Researcher: The starting design is a 94-residue minibinder against bacterial large ribosomal subunit protein uL22.

Target: MEAVAKLRDCPTSPRKMRLVVDLIRGQKVEYALHILKYNPKEASIRLEKLLLSAVANWQAKNEGAAIEESGLIVKEAFVDGGRQLKRLRPAPQGRGHRIRKRSNHVTLVVDSKKDQKES

Starting design: SAAIEAVKADGREQMRKAFAANDLADALPPSPARRRYRRRLFSLHTDMLMIFLNMLFILDDDLPEAEKARRKAVLNVELDQLKRQFDEVVAAMQ

Co-folded model of the target and the binder:
Amino acid sequence: MEAVAKLRDCPTSPRKMRLVVDLIRGQKVEYALHILKYNPKEASIRLEKLLLSAVANWQAKNEGAAIEESGLIVKEAFVDGGRQLKRLRPAPQGRGHRIRKRSNHVTLVVDSKKDQKES
Amino acid sequence: SAAIEAVKADGREQMRKAFAANDLADALPPSPARRRYRRRLFSLHTDMLMIFLNMLFILDDDLPEAEKARRKAVLNVELDQLKRQFDEVVAAMQ
């Protein structure tokens, strides 16, 4: 029923990605796609592509369903730290070794049901 | 930052209003007027969302606080106008 799309190893700052994600969470997909399409920031461009993927996955499960008529919403949206744990302090490496940064994973979940609106 | 969280909270409040307005429009009998209300509400809400997003990016940018305040103030004027227009559409449906 719900559909998911994930972006792995996103190069965009997690902070900037979260600004956009926090704003689109809960919105109708139509609204989210519109603002993502017309905002030129890298985070918006990546999230538009990701949201379109989630919508395509949803349509594959619901052939014949129109996006506008289905009341599709961004049910969940979050930026997660990747498998790179918080920097552990192994033996000091001391050299210009770049500290392993978190790989940013972005998850979008879309759903046509308004189960979050039953109250 | 407190400024960023305030913009997010404003955006959430406007989202609640937009869903309520859509419910009002959905309760109207099918008509060309209902279609026009829905289209108008969509346009106003998406314009406000874009302003919210631009505010968030401005507040997050590496800019002097005075420049952030100046840019945010310009966007607040537009936002207030859009909120007023949104409220007018809601009132017209009632």

How does it sit?

Modeller: Every structure and outcome here is computed rather than measured. The binder's second helix supplies most of the interface. Its Leu49, Phe52, Leu53, Leu56 and Phe57 cover a hydrophobic patch around target Leu19, Val20 and Leu23, while its Phe42, His45, Thr46, Met50 and Asn54 follow the target from Glu30 to Asn39. Binder Asp60 forms salt bridges with target Arg15 and Lys16. From the first helix, Lys8 pairs with target Asp22, and Asn22 hydrogen-bonds to target Tyr31.

Researcher: Binder His45 rests against target Tyr31. Does His45Phe leave affinity intact?

Modeller: No, predicted affinity drops. Phenylalanine keeps target Tyr31 and reaches Gln27, and binder Phe42 picks up target His34. Histidine's polar ring may suit the neighbouring glutamine better than a pure hydrocarbon does.

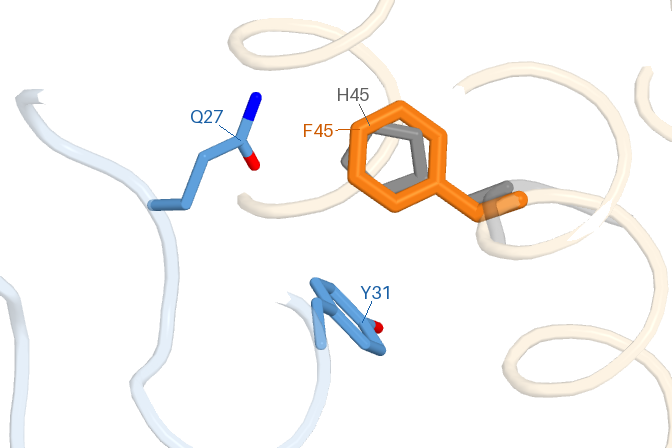
His45Phe beside target Gln27 and Tyr31, with the old side chain gray, the new one orange and target residues blue. Dashes in these pictures mark polar contacts in a single prediction; the text counts only contacts that most of the models share.

Researcher: Binder Asp61 lies in a loop, with no steady target contact. Asp61Ala: keep or toss?

Modeller: Toss; modelled binding worsens. Alanine makes no lasting contact either, so the contacts don't explain the loss.

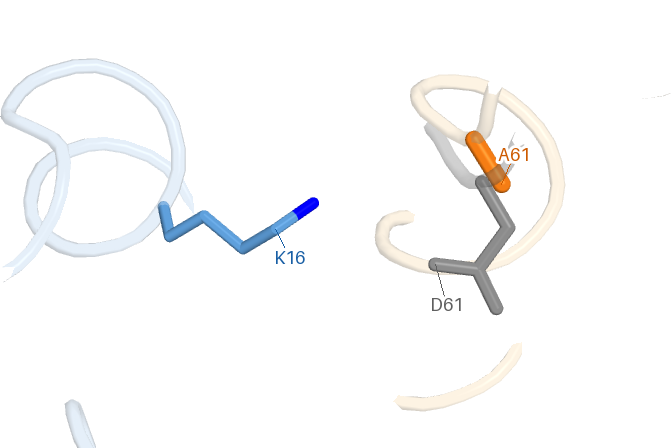
Asp61Ala, shown with target Lys16.

Researcher: Binder Leu56 touches target Leu19. Does Leu56Phe lose or gain affinity relative to the running best?

Modeller: It is predicted to lose affinity. The ring reaches target Leu19 and Leu23, but binder Phe52 loses target Leu23 and binder Phe57 loses target Leu19. The larger side chain probably crowds its own neighbours.

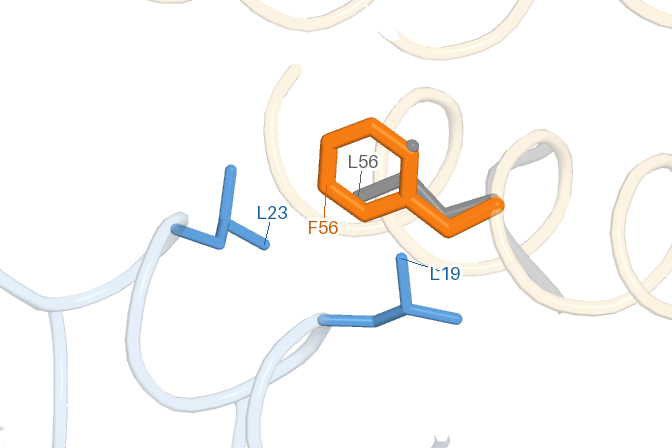
Leu56Phe with target Leu19 and Leu23.

Researcher: Binder Asn54 hydrogen-bonds to target Asn39. What would you anticipate from Asn54Arg?

Modeller: A decline in predicted binding. The hydrogen bond disappears, and arginine finds no stable partner. The short amide seems to fit a spacing that the long, charged side chain cannot.

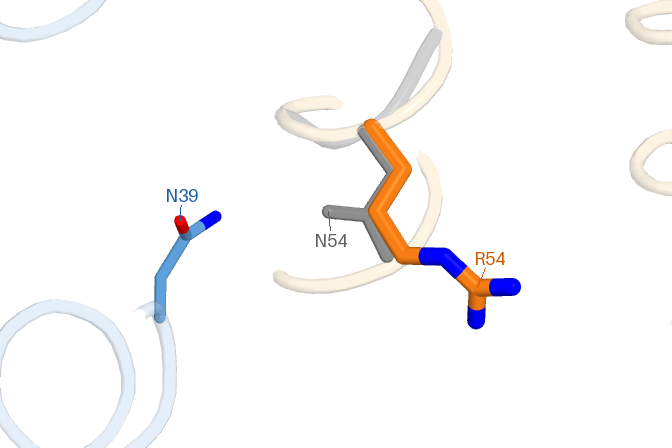
Asn54Arg with target Asn39.

Researcher: Binder Phe42 lies against target Glu30 and Tyr31. Does affinity survive Phe42Leu intact?

Modeller: No, computed affinity falls. Leucine holds only target Tyr31, and binder Thr46 loses its contact with that tyrosine. The broad aromatic ring likely covers this end of the target helix more fully.

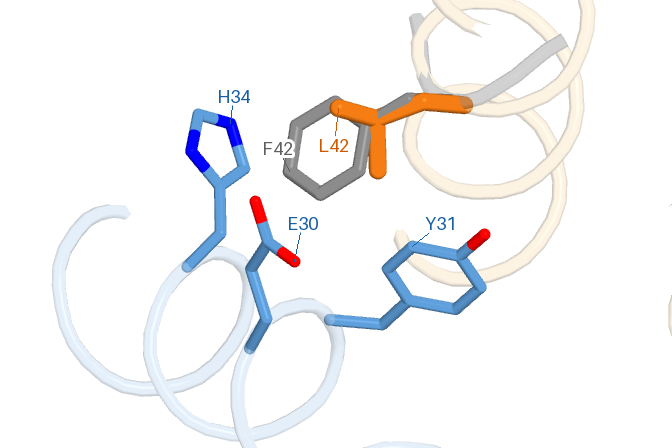
Phe42Leu with target Glu30, Tyr31 and His34.

Researcher: Ala33, in the binder's second helix, is clear of the target. Keep or toss Ala33Glu?

Modeller: Either; predicted binding is about the same. Glutamate also stays clear, which probably explains why its charge is tolerated. The change is not carried forward.

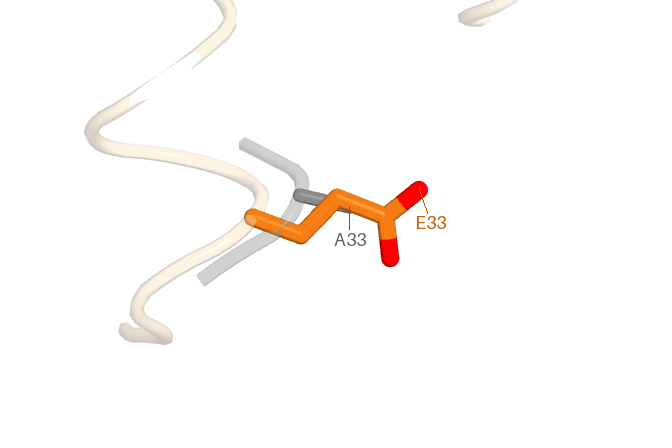
Ala33Glu, with no target residue close enough to draw.

Researcher: Binder Phe57 contacts target Leu19, Val20 and Lys41. Is Phe57Glu a gain or a loss?

Modeller: A large predicted loss, with no reliable placement of the binder. Glutamate might look like a partner for the lysine, but it probably strips cover from the two hydrophobic residues and puts a charge beside them.

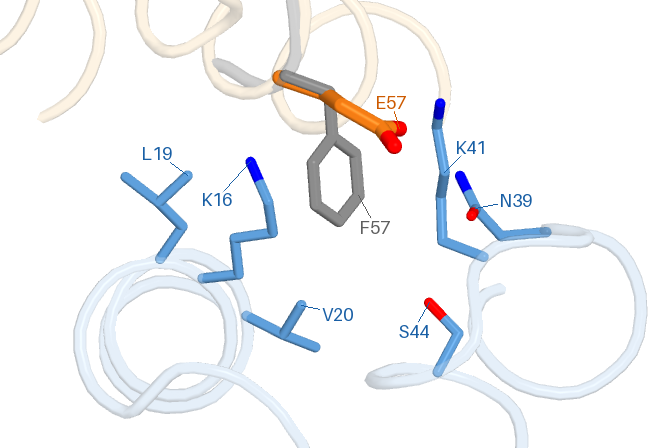
Phe57Glu laid onto the earlier design's pose, with target residues including Leu19, Val20 and Lys41.

Researcher: Binder Asn22 has that hydrogen bond to target Tyr31. What would you expect from Asn22Tyr?

Modeller: A steep decline in modelled binding. The new tyrosine still hydrogen-bonds to target Tyr31 and also presses against it, so the contacts don't account for the result. Added contact need not mean a better design.

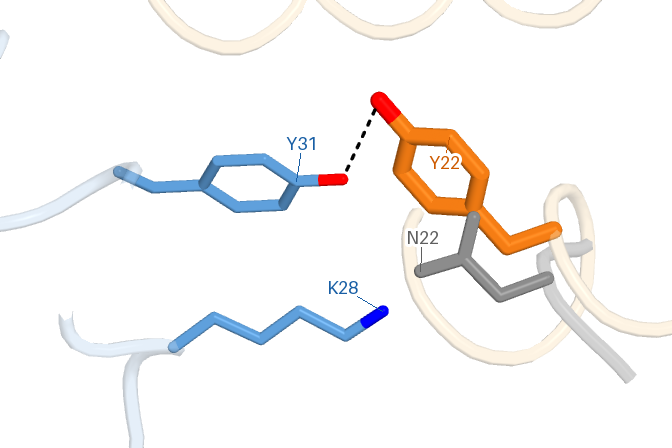
Asn22Tyr with target Lys28 and Tyr31.

Researcher: Back at binder Asp61, which has no regular partner on the target, does Asp61Ser preserve affinity?

Modeller: No, predicted affinity drops. Serine likewise makes no steady contact. Since a polar replacement loses as alanine does, the negative charge may matter, perhaps through longer-range attraction to target Lys16.

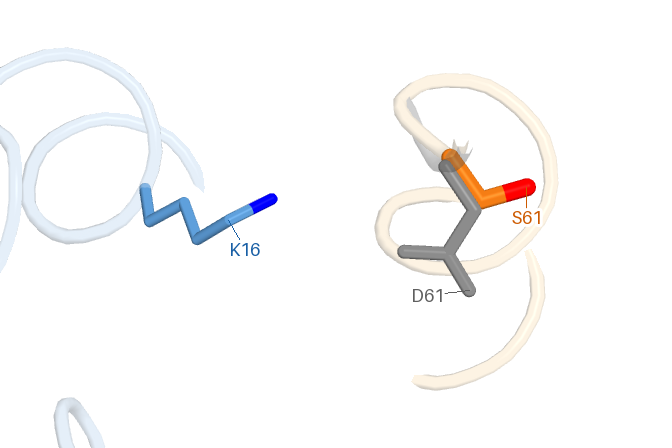
Asp61Ser with target Lys16.

Researcher: Binder Met50 nestles against target Ile35, Tyr38 and Asn39. Met50Leu: keep or toss?

Modeller: Either; computed binding is essentially unaffected. Leucine meets the same residues, so it appears to be an adequate stand-in. Binder Phe42 gains target His34, and binder His45 a hydrogen bond to target Gln27, without evident benefit. The starting design remains the running best.

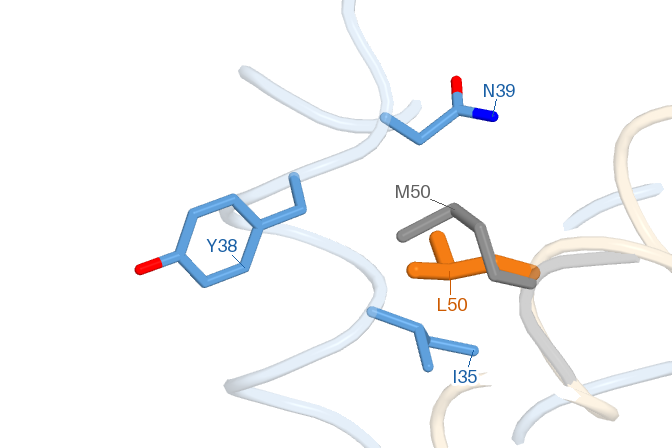
Met50Leu with target Ile35, Tyr38 and Asn39.

Researcher: Does Asp61Thr, at that same non-contacting position in the binder's loop, lose or gain affinity?

Modeller: It loses a great deal of predicted affinity. Threonine has no persistent target contact, so again the contacts give no explanation. Alanine, serine and threonine all remove the charge, and threonine's branching near the backbone may also strain the loop.

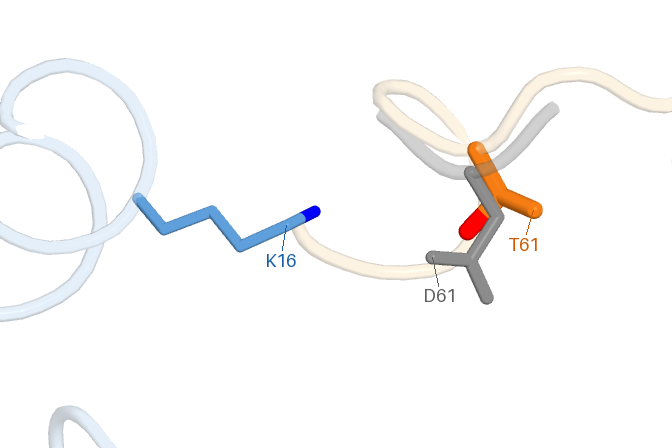
Asp61Thr with target Lys16.

Researcher: Binder Leu53 sits among target Val20, Leu23 and Asn39. What outcome would you anticipate for Leu53Asp?

Modeller: A severe decline in predicted binding, and no dependable bound arrangement emerges. Burying aspartate here would mean pulling water off its charge while giving up leucine's hydrophobic packing, which is probably too costly.

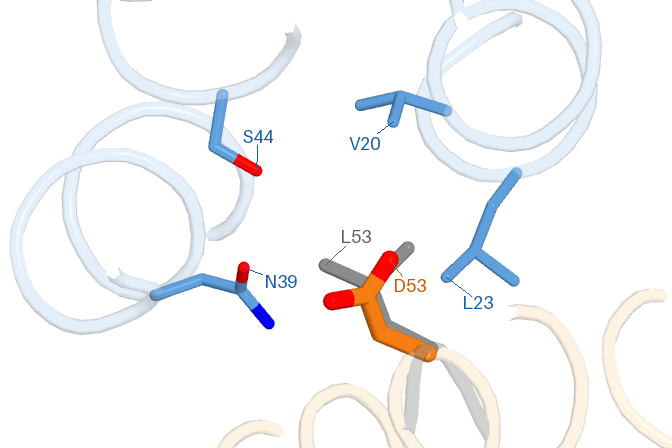
Leu53Asp laid onto the earlier design's pose, with target Val20, Leu23, Asn39 and Ser44.

Researcher: Ala92, in the binder's third helix, doesn't engage the target. Does Ala92Glu leave affinity intact?

Modeller: Yes, modelled affinity is about the same. Binder Phe19 and Phe42 pick up target Lys113 and His34 respectively, but the glutamate itself is probably too remote to matter. The running best keeps alanine.

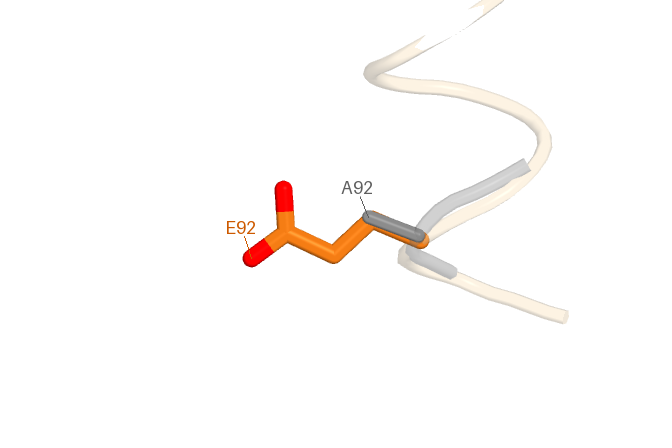
Ala92Glu, with no target residue near enough to show.

Researcher: Returning to binder Leu53, against target Val20, Leu23 and Asn39: keep or toss Leu53Gln?

Modeller: Toss; predicted binding worsens sharply, and the binder again cannot be placed with confidence. Glutamine is neutral, so charge alone cannot explain both losses here. Together they suggest that this position needs a hydrophobic side chain.

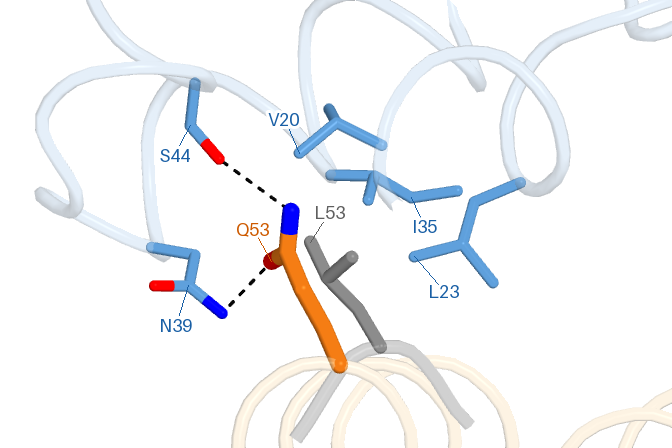
Leu53Gln with target residues including Val20, Leu23 and Asn39.

Researcher: Binder Phe52 leans on target Leu23. Does Phe52Met lose or gain affinity against the running best?

Modeller: It gains predicted affinity, and the change is carried forward. Methionine has no steady target contact itself, but binder Phe42 gains target His34, binder Thr46 gains target Ile35, and binder His45 hydrogen-bonds to target Gln27. Replacing the rigid ring may let the helix settle more comfortably. The Phe42 and His45 contacts also appear in steps that bring no improvement, so they are unlikely to be the whole reason.

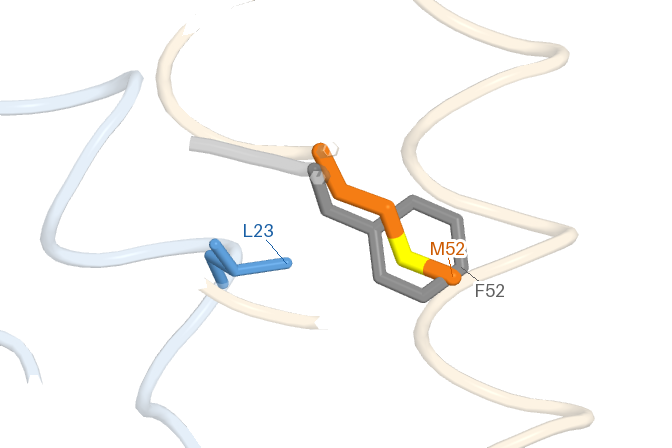
Phe52Met with target Leu23.

Researcher: In this new running best, binder Met50 still touches target Ile35, Tyr38 and Asn39. What would you expect from Met50Gln?

Modeller: An improvement in computed binding, so it joins Phe52Met. Glutamine gives up target Tyr38 but stays against Ile35, and hydrogen-bonds to both the Ile35 backbone and Asn39. Leucine only matches methionine here, so the benefit plausibly comes from an amide that satisfies the target's polar groups while keeping a similar reach.

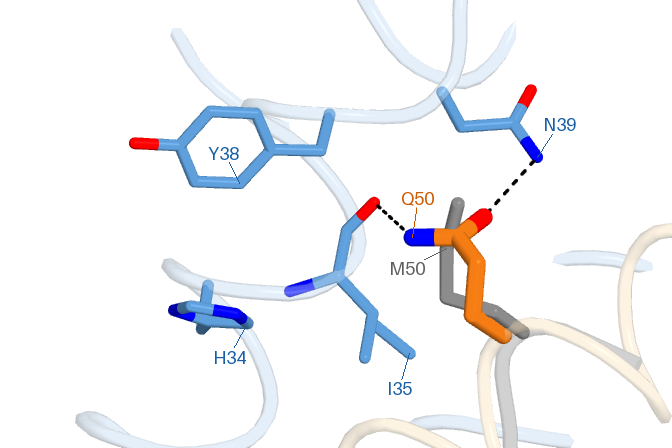
Met50Gln with target His34, Ile35, Tyr38 and Asn39.

Researcher: Binder Phe57 still covers target Leu19, Val20 and Lys41. Does Phe57Lys leave affinity intact?

Modeller: No, predicted affinity plunges, leaving no trustworthy model of the complex. With both glutamate and lysine faring so badly, the likely cause is the exchange of a hydrophobic ring for a charge of either sign.

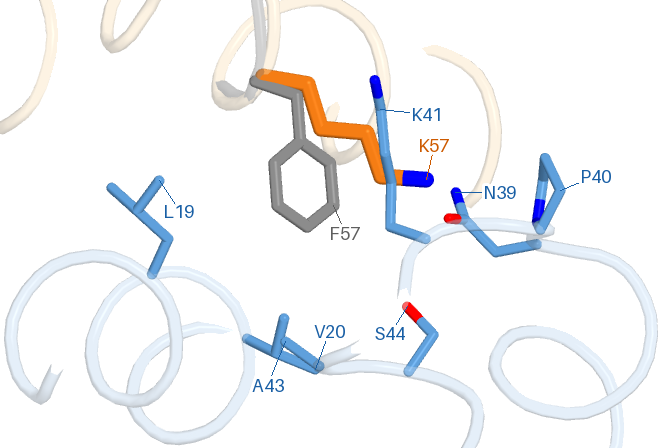
Phe57Lys laid onto the earlier design's pose, with target residues including Leu19, Val20 and Lys41.

Researcher: Phe19, in the binder's first helix, now contacts target Lys28, Ile73 and Lys113. Phe19Asp: keep or toss?

Modeller: Either; expected binding hardly moves. Aspartate trades the ring's packing for a salt bridge with target Lys113, and the two may be worth about the same. The running best retains phenylalanine.

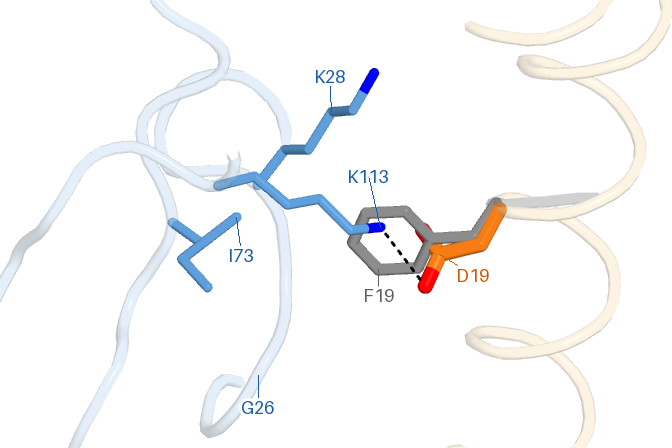
Phe19Asp with target Gly26, Lys28, Ile73 and Lys113.

Researcher: Next door, binder Ala18 only grazes target Tyr31. Does Ala18Leu lose or gain affinity?

Modeller: It loses affinity in the prediction. Leucine makes fuller contact with target Tyr31, but binder Gln50 no longer packs against target Ile35. Extra bulk on the first helix may disturb the seating of the second, and alanine stays.

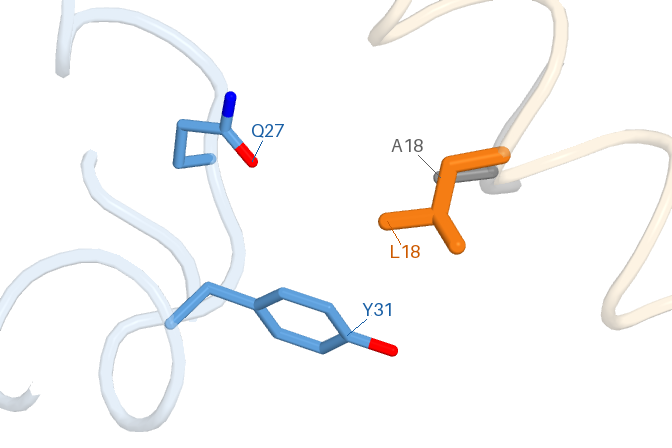
Ala18Leu with target Gln27 and Tyr31.

Researcher: Which design comes out best overall?

Modeller: The one carrying Phe52Met+Met50Gln. It is predicted to bind better than the start, and its interface is modelled with confidence.

Final design: SAAIEAVKADGREQMRKAFAANDLADALPPSPARRRYRRRLFSLHTDMLQIMLNMLFILDDDLPEAEKARRKAVLNVELDQLKRQFDEVVAAMQ

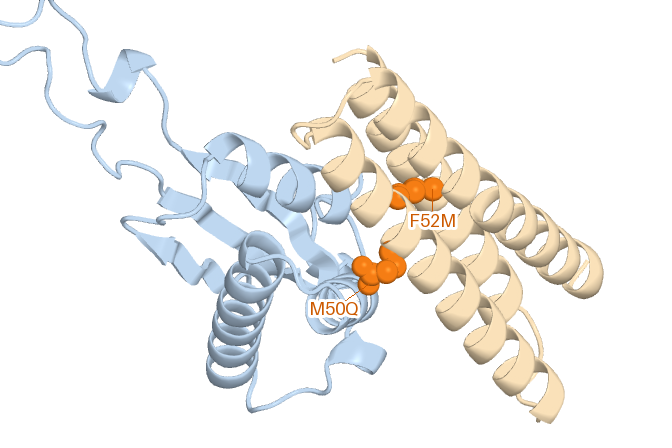
The whole final complex, with the target pale blue, the binder pale orange and the side chains changed by Phe52Met+Met50Gln as orange spheres.

Researcher: What does this target want from a binder?

Modeller: The predictions favor hydrophobic cover for target Leu19, Val20 and Leu23, especially from binder Leu53 and Phe57. Around these, more bulk is not better: binder position 56 prefers leucine to phenylalanine, and position 52 prefers methionine to phenylalanine.

Further along, they favor well-matched polar groups: binder Gln50 for the target's Ile35 backbone and Asn39, binder Asn54 for that same asparagine, and binder His45 for target Gln27. The aromatic ring of binder Phe42 suits the surface around target Tyr31. The salt bridges from binder Lys8 and Asp60 persist, though no step tests them.

The predictions argue against charged or polar replacements for binder Leu53, either charge in place of Phe57, and bulky replacements for Ala18 or Asn22 beside target Tyr31. They also favor keeping the binder's loop Asp61, despite its lack of steady contact. Binder positions 19, 33 and 92 accept an acidic side chain with little predicted effect on binding.